The target was a DUF192 domain-containing protein from a Gemmatimonadota bacterium.

Target sequence: MKIVHWPFTIILAIGSVLGTARDSRFVAQSSLTQVGTALVILDNDTITAEVAATSEERSKGLMDREEVPDGTGMLFTFEREAMRTFWMQDTLVDLDIAFLDASMTIIDIQEMESGSSQIYESSGPAKFALEVPKGWFAEHHIMIGSRAKIVFL

Starting minibinder: MSKEEKFQKEQLELIEEVEERFPNNLGAQRFAKMMTKKVKEGAKFENVRKLHKGMIEETDNPELKELVEKMLKFVKKNKEFFKSD

The predicted pose of the binder on its target:
């Protein structure tokens, strides 16, 4: 059973996804065309978010990031509302996640522990998910029912 | 081999199939890694069900979707071998 002997070394697949032989210049251009940026405005506060819109981008998420600066995060976008499932495998920082419906209203907020094997399922159908550093929603008084404005850059 | 051991063996074989057939699919590799961990831990049925449903909803690869749907069907038929919800 190769699975038992290779639990974390198989992260070598990161090279095949991003092409580890690629120069920083090419990776930067691919990031701009594949991973956009959005401003997620909640009341008077803003998250500058990387956008994960494709299945591949969403699968990567914030994996292997050693830090997520305050005021930044990741916005997951989906084509339709559905129950959403997140996990923190290979995610090195604690995050909070908000699930938003098609009206950009927060329907659920959960705390996610770095490296947890827990499965985090949205409480209802979501079209967006926003990951932020742990504590950001609480610190800025963002609650279930808060409505976001999303400005894709 | 007990029914539980046979179930576990067949489950691991299906997980290995995901890894072998989709070596360059990051989502598939992460799913397989998490499922291997759940098998070792003796997870609750609901956690395993959610993981499969999440992968089915997320993937845009029809072959991967079909395989994970097969795996979910297998897990549902063998619910008795999981920890209580």

All structures and binding effects described here were predicted by computation, and none was measured at the bench.

The first mutant carried Lys38Gly, and what came out was a predicted improvement in binding. Lys38, on the binder's second helix, had hydrogen-bonded to the backbone of target Ser117, whereas glycine made no lasting contact. The pose shifted, so that binder Lys37 left Ser117 and binder Asn47 settled against target Ile119. The new seating was presumably worth more than the lost hydrogen bond. This mutant became the parent, the design on which further swaps were made.

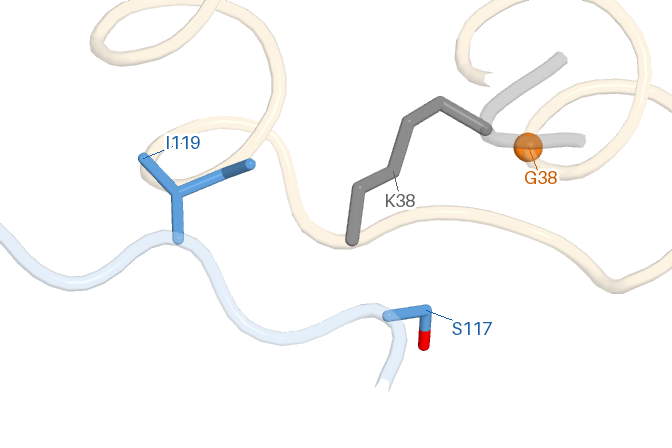
Lys38Gly near Ser117 and Ile119, with the old side chain in gray, the new one in orange and target residues in blue. These views use one predicted model apiece and draw its polar contacts as dashes; the text follows the consensus of the predictions, so the two can differ.

With Met34Gln+Gly38Phe+Asn47Asp, the binder was predicted to hold the target far more firmly. Met34 had rested against target Gln89 and Ser117, while glutamine only grazed those residues and Trp87. Phe38 lay against target Ser117 and Ile119, giving the isoleucine a hydrophobic partner. On the third helix, Asp47 kept the Ile119 contact and added a hydrogen bond to its backbone. A better grip around Ile119 seemed the likely explanation, though no single swap could be credited. All three were carried into the new parent.

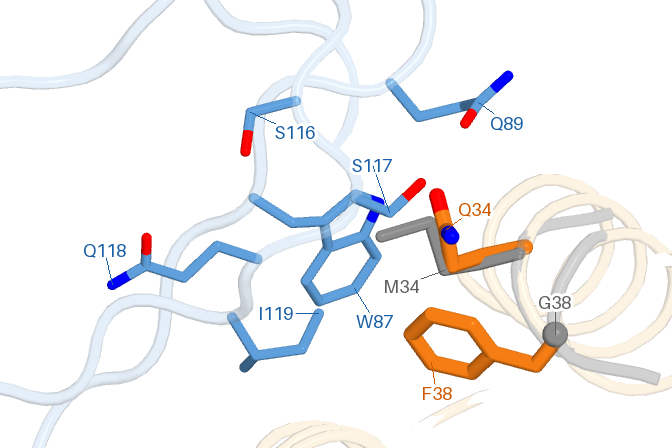
Met34Gln and Gly38Phe beside target Trp87, Gln89 and Ser116 through Ile119.

Introduced into the third helix, Glu57Leu+Glu58Thr gave a severely compromised predicted affinity. Glu57 had formed salt bridges with target Arg80 and Arg84, and Glu58 had paired with Arg58 and hydrogen-bonded to Ser55. Leu57 touched target Met83 instead, and Thr58 scarcely reached Arg58 and Arg84. Binder Arg30 picked up a contact with target Trp87, but that was apparently poor compensation for stripping the acids from an arginine-rich surface. The parent stayed.

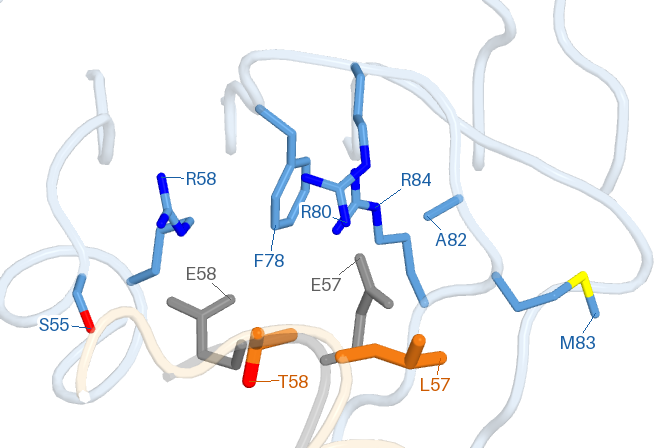
Glu57Leu and Glu58Thr with target residues including Ser55, Arg58, Arg80, Met83 and Arg84.

Introducing Gln34Met+Lys40Glu+Lys53Tyr brought a steep decline in predicted binding. The mutant could not be placed reliably on the target, so there were no new contacts to read, and it was dropped. The old contacts explained little: neither lysine had engaged the target consistently, Gln34 had only brushed it, and methionine had been accommodated at 34 in earlier designs.

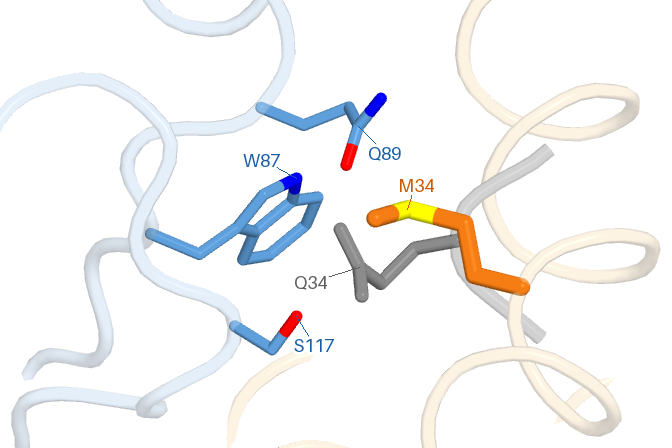
Gln34Met overlaid on the parent's pose, near target Trp87, Gln89 and Ser117.

With Arg30Phe+Lys37Thr, the binder was expected to hold the target much less firmly, and again the complex had no trustworthy geometry. In the parent, Arg30 reached from the second helix to hydrogen-bond with the backbones of target Ser59 and Gln89 while leaning on Met63. Lys37 had a hydrogen bond to target Ser117. A phenyl ring cannot donate such bonds, and threonine may have been too short, so either swap could have done the damage. Neither was kept.

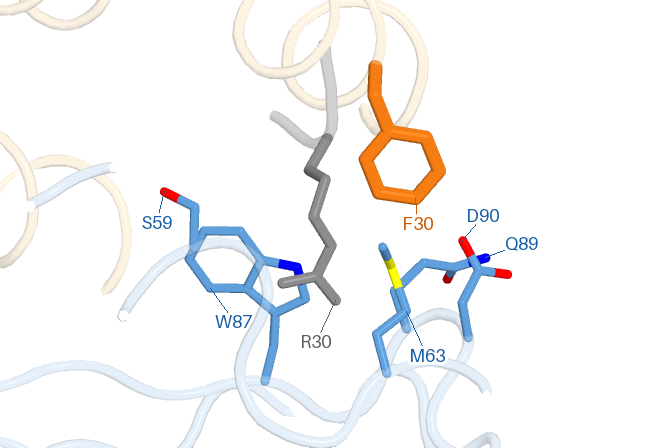
Arg30Phe overlaid on the parent's pose, among target Ser59, Met63, Trp87, Gln89 and Asp90.

Lys50Ala, on the third helix, gave a compromised predicted affinity and was set aside. Alanine still touched target Ile119 and Glu121, as lysine had, and binder Arg30 gained a contact with Trp87, so the pattern of contacts did not account for the loss. A methyl group may simply have covered less surface, and it offered no positive charge near Glu121.

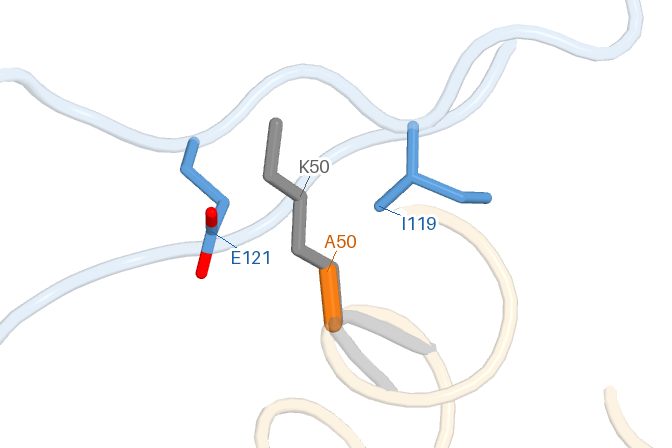
Lys50Ala next to target Ile119 and Glu121.

What came of Gln34Tyr was a large decline in predicted binding. Where glutamine had made only glancing contact, tyrosine pressed against target Trp87, Gln89, Ser117 and Ile119 and hydrogen-bonded to the backbones of Met88, Gln89 and Ser116. Locally that looked attractive, but binder Asp47 lost its hold on Ile119, hydrogen bond included. The bulky ring probably made its contacts at the expense of the fit elsewhere, and the parent kept its glutamine.

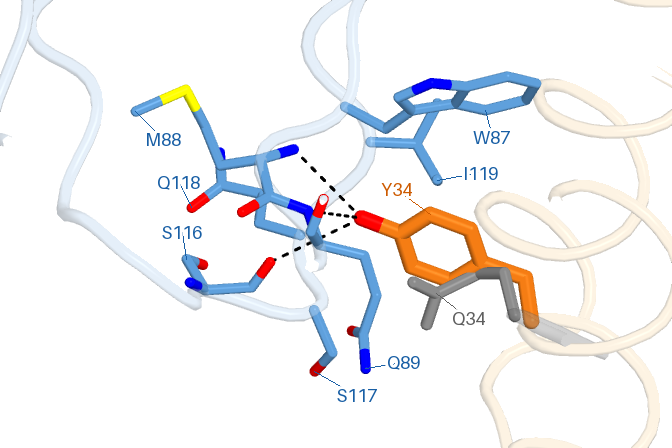
Gln34Tyr with target Trp87 through Gln89 and Ser116 through Ile119.

With Glu57Tyr, the modelled binder held the target less firmly. The salt bridges to target Arg80 and Arg84 disappeared, along with a contact to Ala82, and tyrosine merely skimmed Met83. Because Glu58 was left in place this time, the mutant showed that Glu57 mattered in its own right, most plausibly through its charge. Glutamate was retained.

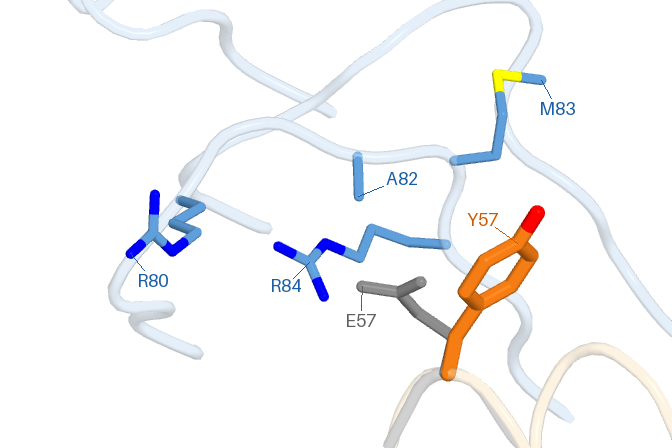
Glu57Tyr beside target Arg80, Ala82, Met83 and Arg84.

Introduced into the binder, Lys50Arg left the predicted affinity essentially conserved. Arginine preserved the contacts with target Ile119 and Glu121, adding a hydrogen bond to the backbone of the former and a salt bridge to the latter. These brought no clear advantage, perhaps because polar partners must give up water to pair. Taken with the alanine result, this suggested that either long, basic side chain would serve. Lysine stayed in the parent.

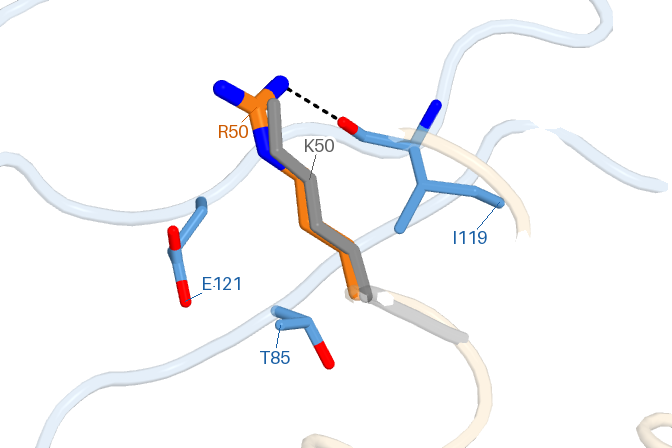
Lys50Arg near target Thr85, Ile119 and Glu121.

Introducing Glu41Asp+Leu51Phe+Gly54Arg produced a sharp fall in predicted binding, with no dependable model of the complex. Leu51 had nestled against target Trp87 and Ile119, while Gly54 sat just within reach of Thr85 and Glu41 just within reach of Ser117. Enlarging both 51 and 54 could have crowded that face of the third helix, but the effects of the swaps could not be separated. The mutant was discarded.

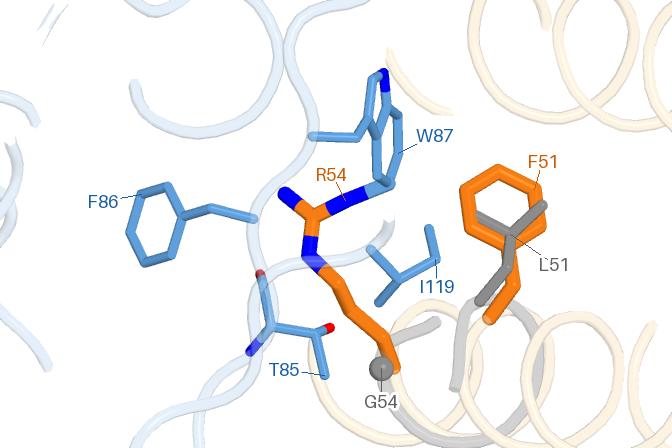
Leu51Phe and Gly54Arg with target Thr85, Phe86, Trp87 and Ile119.

With Phe38Lys+Glu58Arg, the binder was predicted to hold the target far more weakly, and its position became uncertain. One swap removed the aromatic ring from target Ser117 and Ile119. The other put a positive charge where the binder had formed a salt bridge with the target's own Arg58. Repulsion was a reasonable suspect, especially as the starting design had managed with lysine at 38, but it was not tested alone. The parent was unchanged.

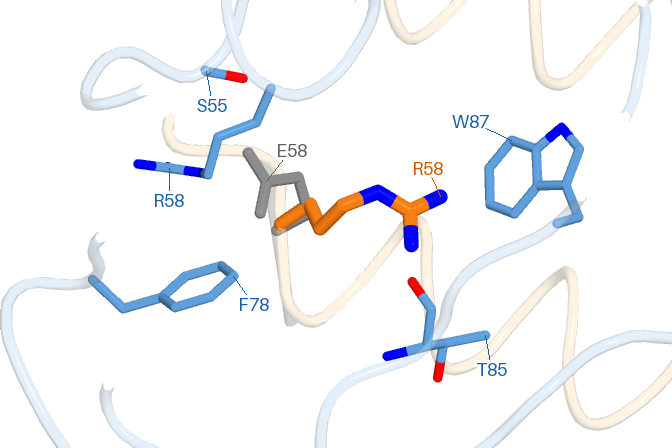
Glu58Arg overlaid on the parent's pose, with target Ser55, Arg58, Phe78, Thr85 and Trp87.

Arg30Ser+Gln34Asn left the computed affinity badly compromised and was not taken forward. Both shorter side chains found hydrogen bonds, Ser30 to target Trp87 and Asn34 to Gln89. However, arginine's links to the backbones of target Ser59 and Gln89 were gone, as was its contact with Met63, and binder Asp47 again let go of Ile119. Being polar was seemingly not enough without the reach.

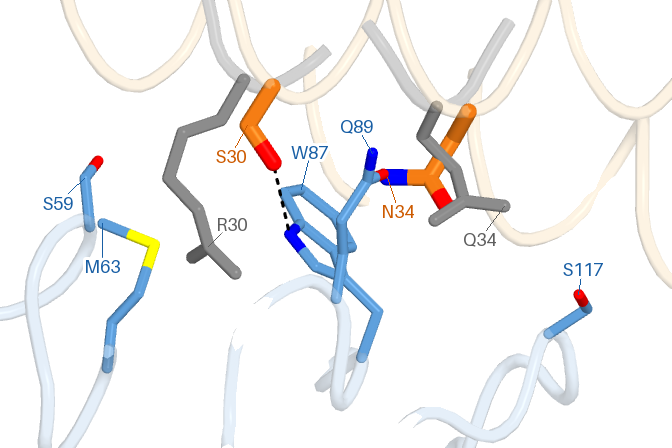
Arg30Ser and Gln34Asn among target Ser59, Met63, Trp87, Gln89 and Ser117.

Introducing Arg30Tyr by itself gave a large decline in predicted binding and no credible placement on the target. Here the loss could be assigned to position 30. Tyrosine has bulk and a hydroxyl, but it presumably could not imitate a flexible arm whose guanidinium donates hydrogen bonds to separate stretches of target backbone. Arginine remained.

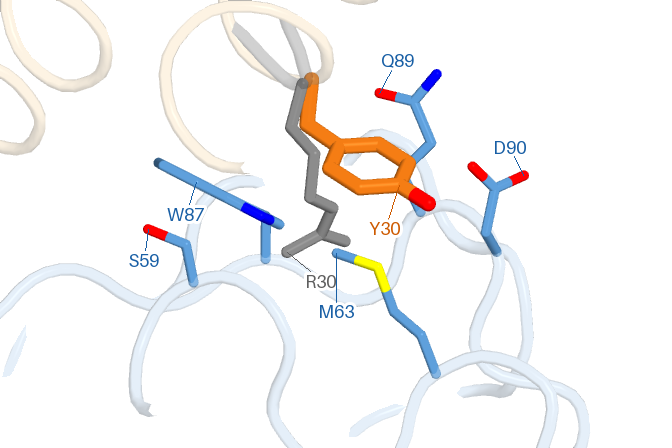
Arg30Tyr with target Ser59, Met63, Trp87, Gln89 and Asp90.

With Glu4Lys+Asp60Glu, the binder was predicted to hold the target more firmly, and this mutant became the parent. Position 4 lay in the first helix and position 60 in a loop, and neither made sustained contact with the target before or after. Binder Arg30 engaged target Gln89 more extensively in the new model, but the contacts did not reveal how these swaps helped or which one mattered.

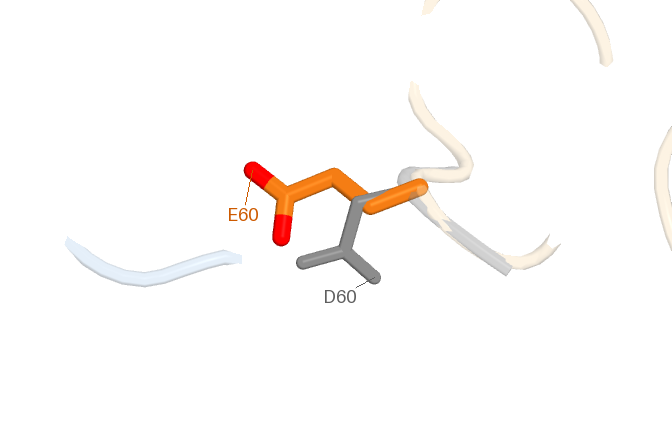
Asp60Glu, with no target residue close enough to be shown.

Introduced into this parent, Arg30Glu+Phe38Leu+Gly54Lys gave a greatly reduced predicted affinity, and the complex could no longer be modelled with confidence. Glutamate could not replace arginine's hydrogen bonds to target Ser59 and Gln89, leucine offered target Ile119 a smaller partner, and lysine added bulk near Thr85. The change at 30 might have sufficed, judging by the tyrosine mutant, though the others may have contributed. None was kept.

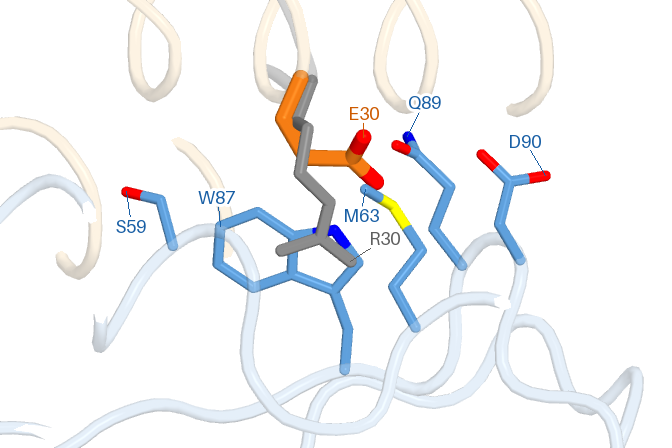
Arg30Glu overlaid on the parent's pose, near target Ser59, Met63, Trp87, Gln89 and Asp90.

What came of Lys9Glu was no real shift in predicted binding. Neither residue at this first-helix position had any persistent contact with the target, which was consistent with the charge reversal making little difference. The parent was retained.

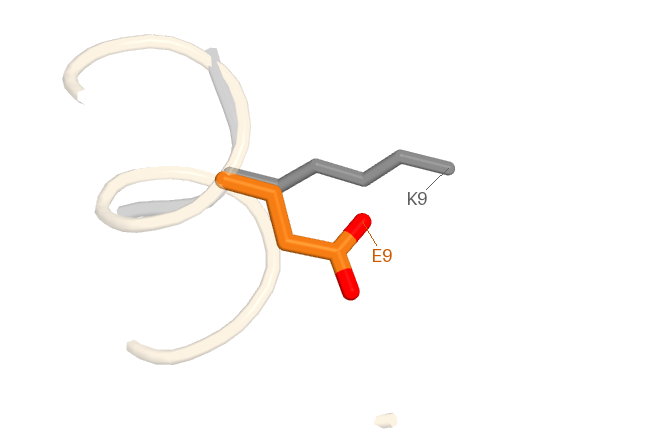
Lys9Glu, with no target residue near enough to be drawn.

The best design overall therefore carried Glu4Lys+Met34Gln+Lys38Phe+Asn47Asp+Asp60Glu. It was predicted to bind far better than the starting design, with a confidently modelled interface.

Final minibinder: MSKKEKFQKEQLELIEEVEERFPNNLGAQRFAKQMTKFVKEGAKFEDVRKLHKGMIEETENPELKELVEKMLKFVKKNKEFFKSD

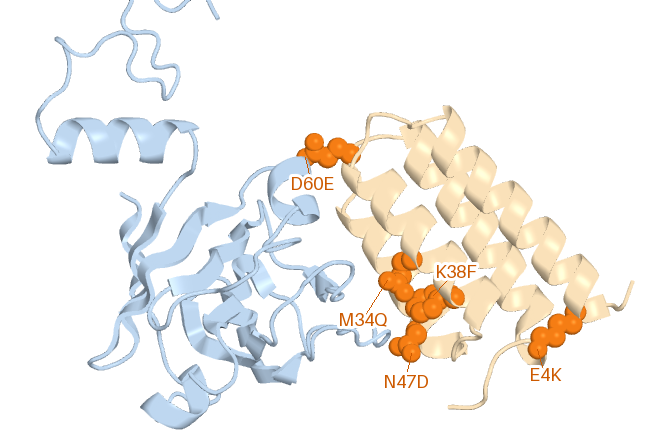
The final complex, with the target in pale blue, the binder in pale orange and the side chains that differ from the start as orange spheres.

The predictions favored a binder with polar anchors around a modest hydrophobic patch. On the second helix they called for arginine at 30, long enough to reach the backbones of target Ser59 and Gln89. It was flanked by Leu26 against target Ser59 and Lys60, and by Lys33 paired with target Asp90, although neither flanking position was varied. On the third helix they favored glutamates at 57 and 58, facing target Arg80, Arg84 and Arg58. Around target Trp87 and Ile119, the preferred combination was Gln34, Phe38 and Leu51, with Asp47 bonding to the Ile119 backbone and lysine or arginine at 50 beside target Glu121.

The predictions argued against replacing Arg30, removing the acids, trimming position 50 to alanine or putting a ring as large as tyrosine at 34. Long side chains at Gly54 were also suspect, though they were tried only alongside other swaps. Extra contacts were no guarantee of better predicted binding, particularly when they came at the cost of Asp47's hold on target Ile119.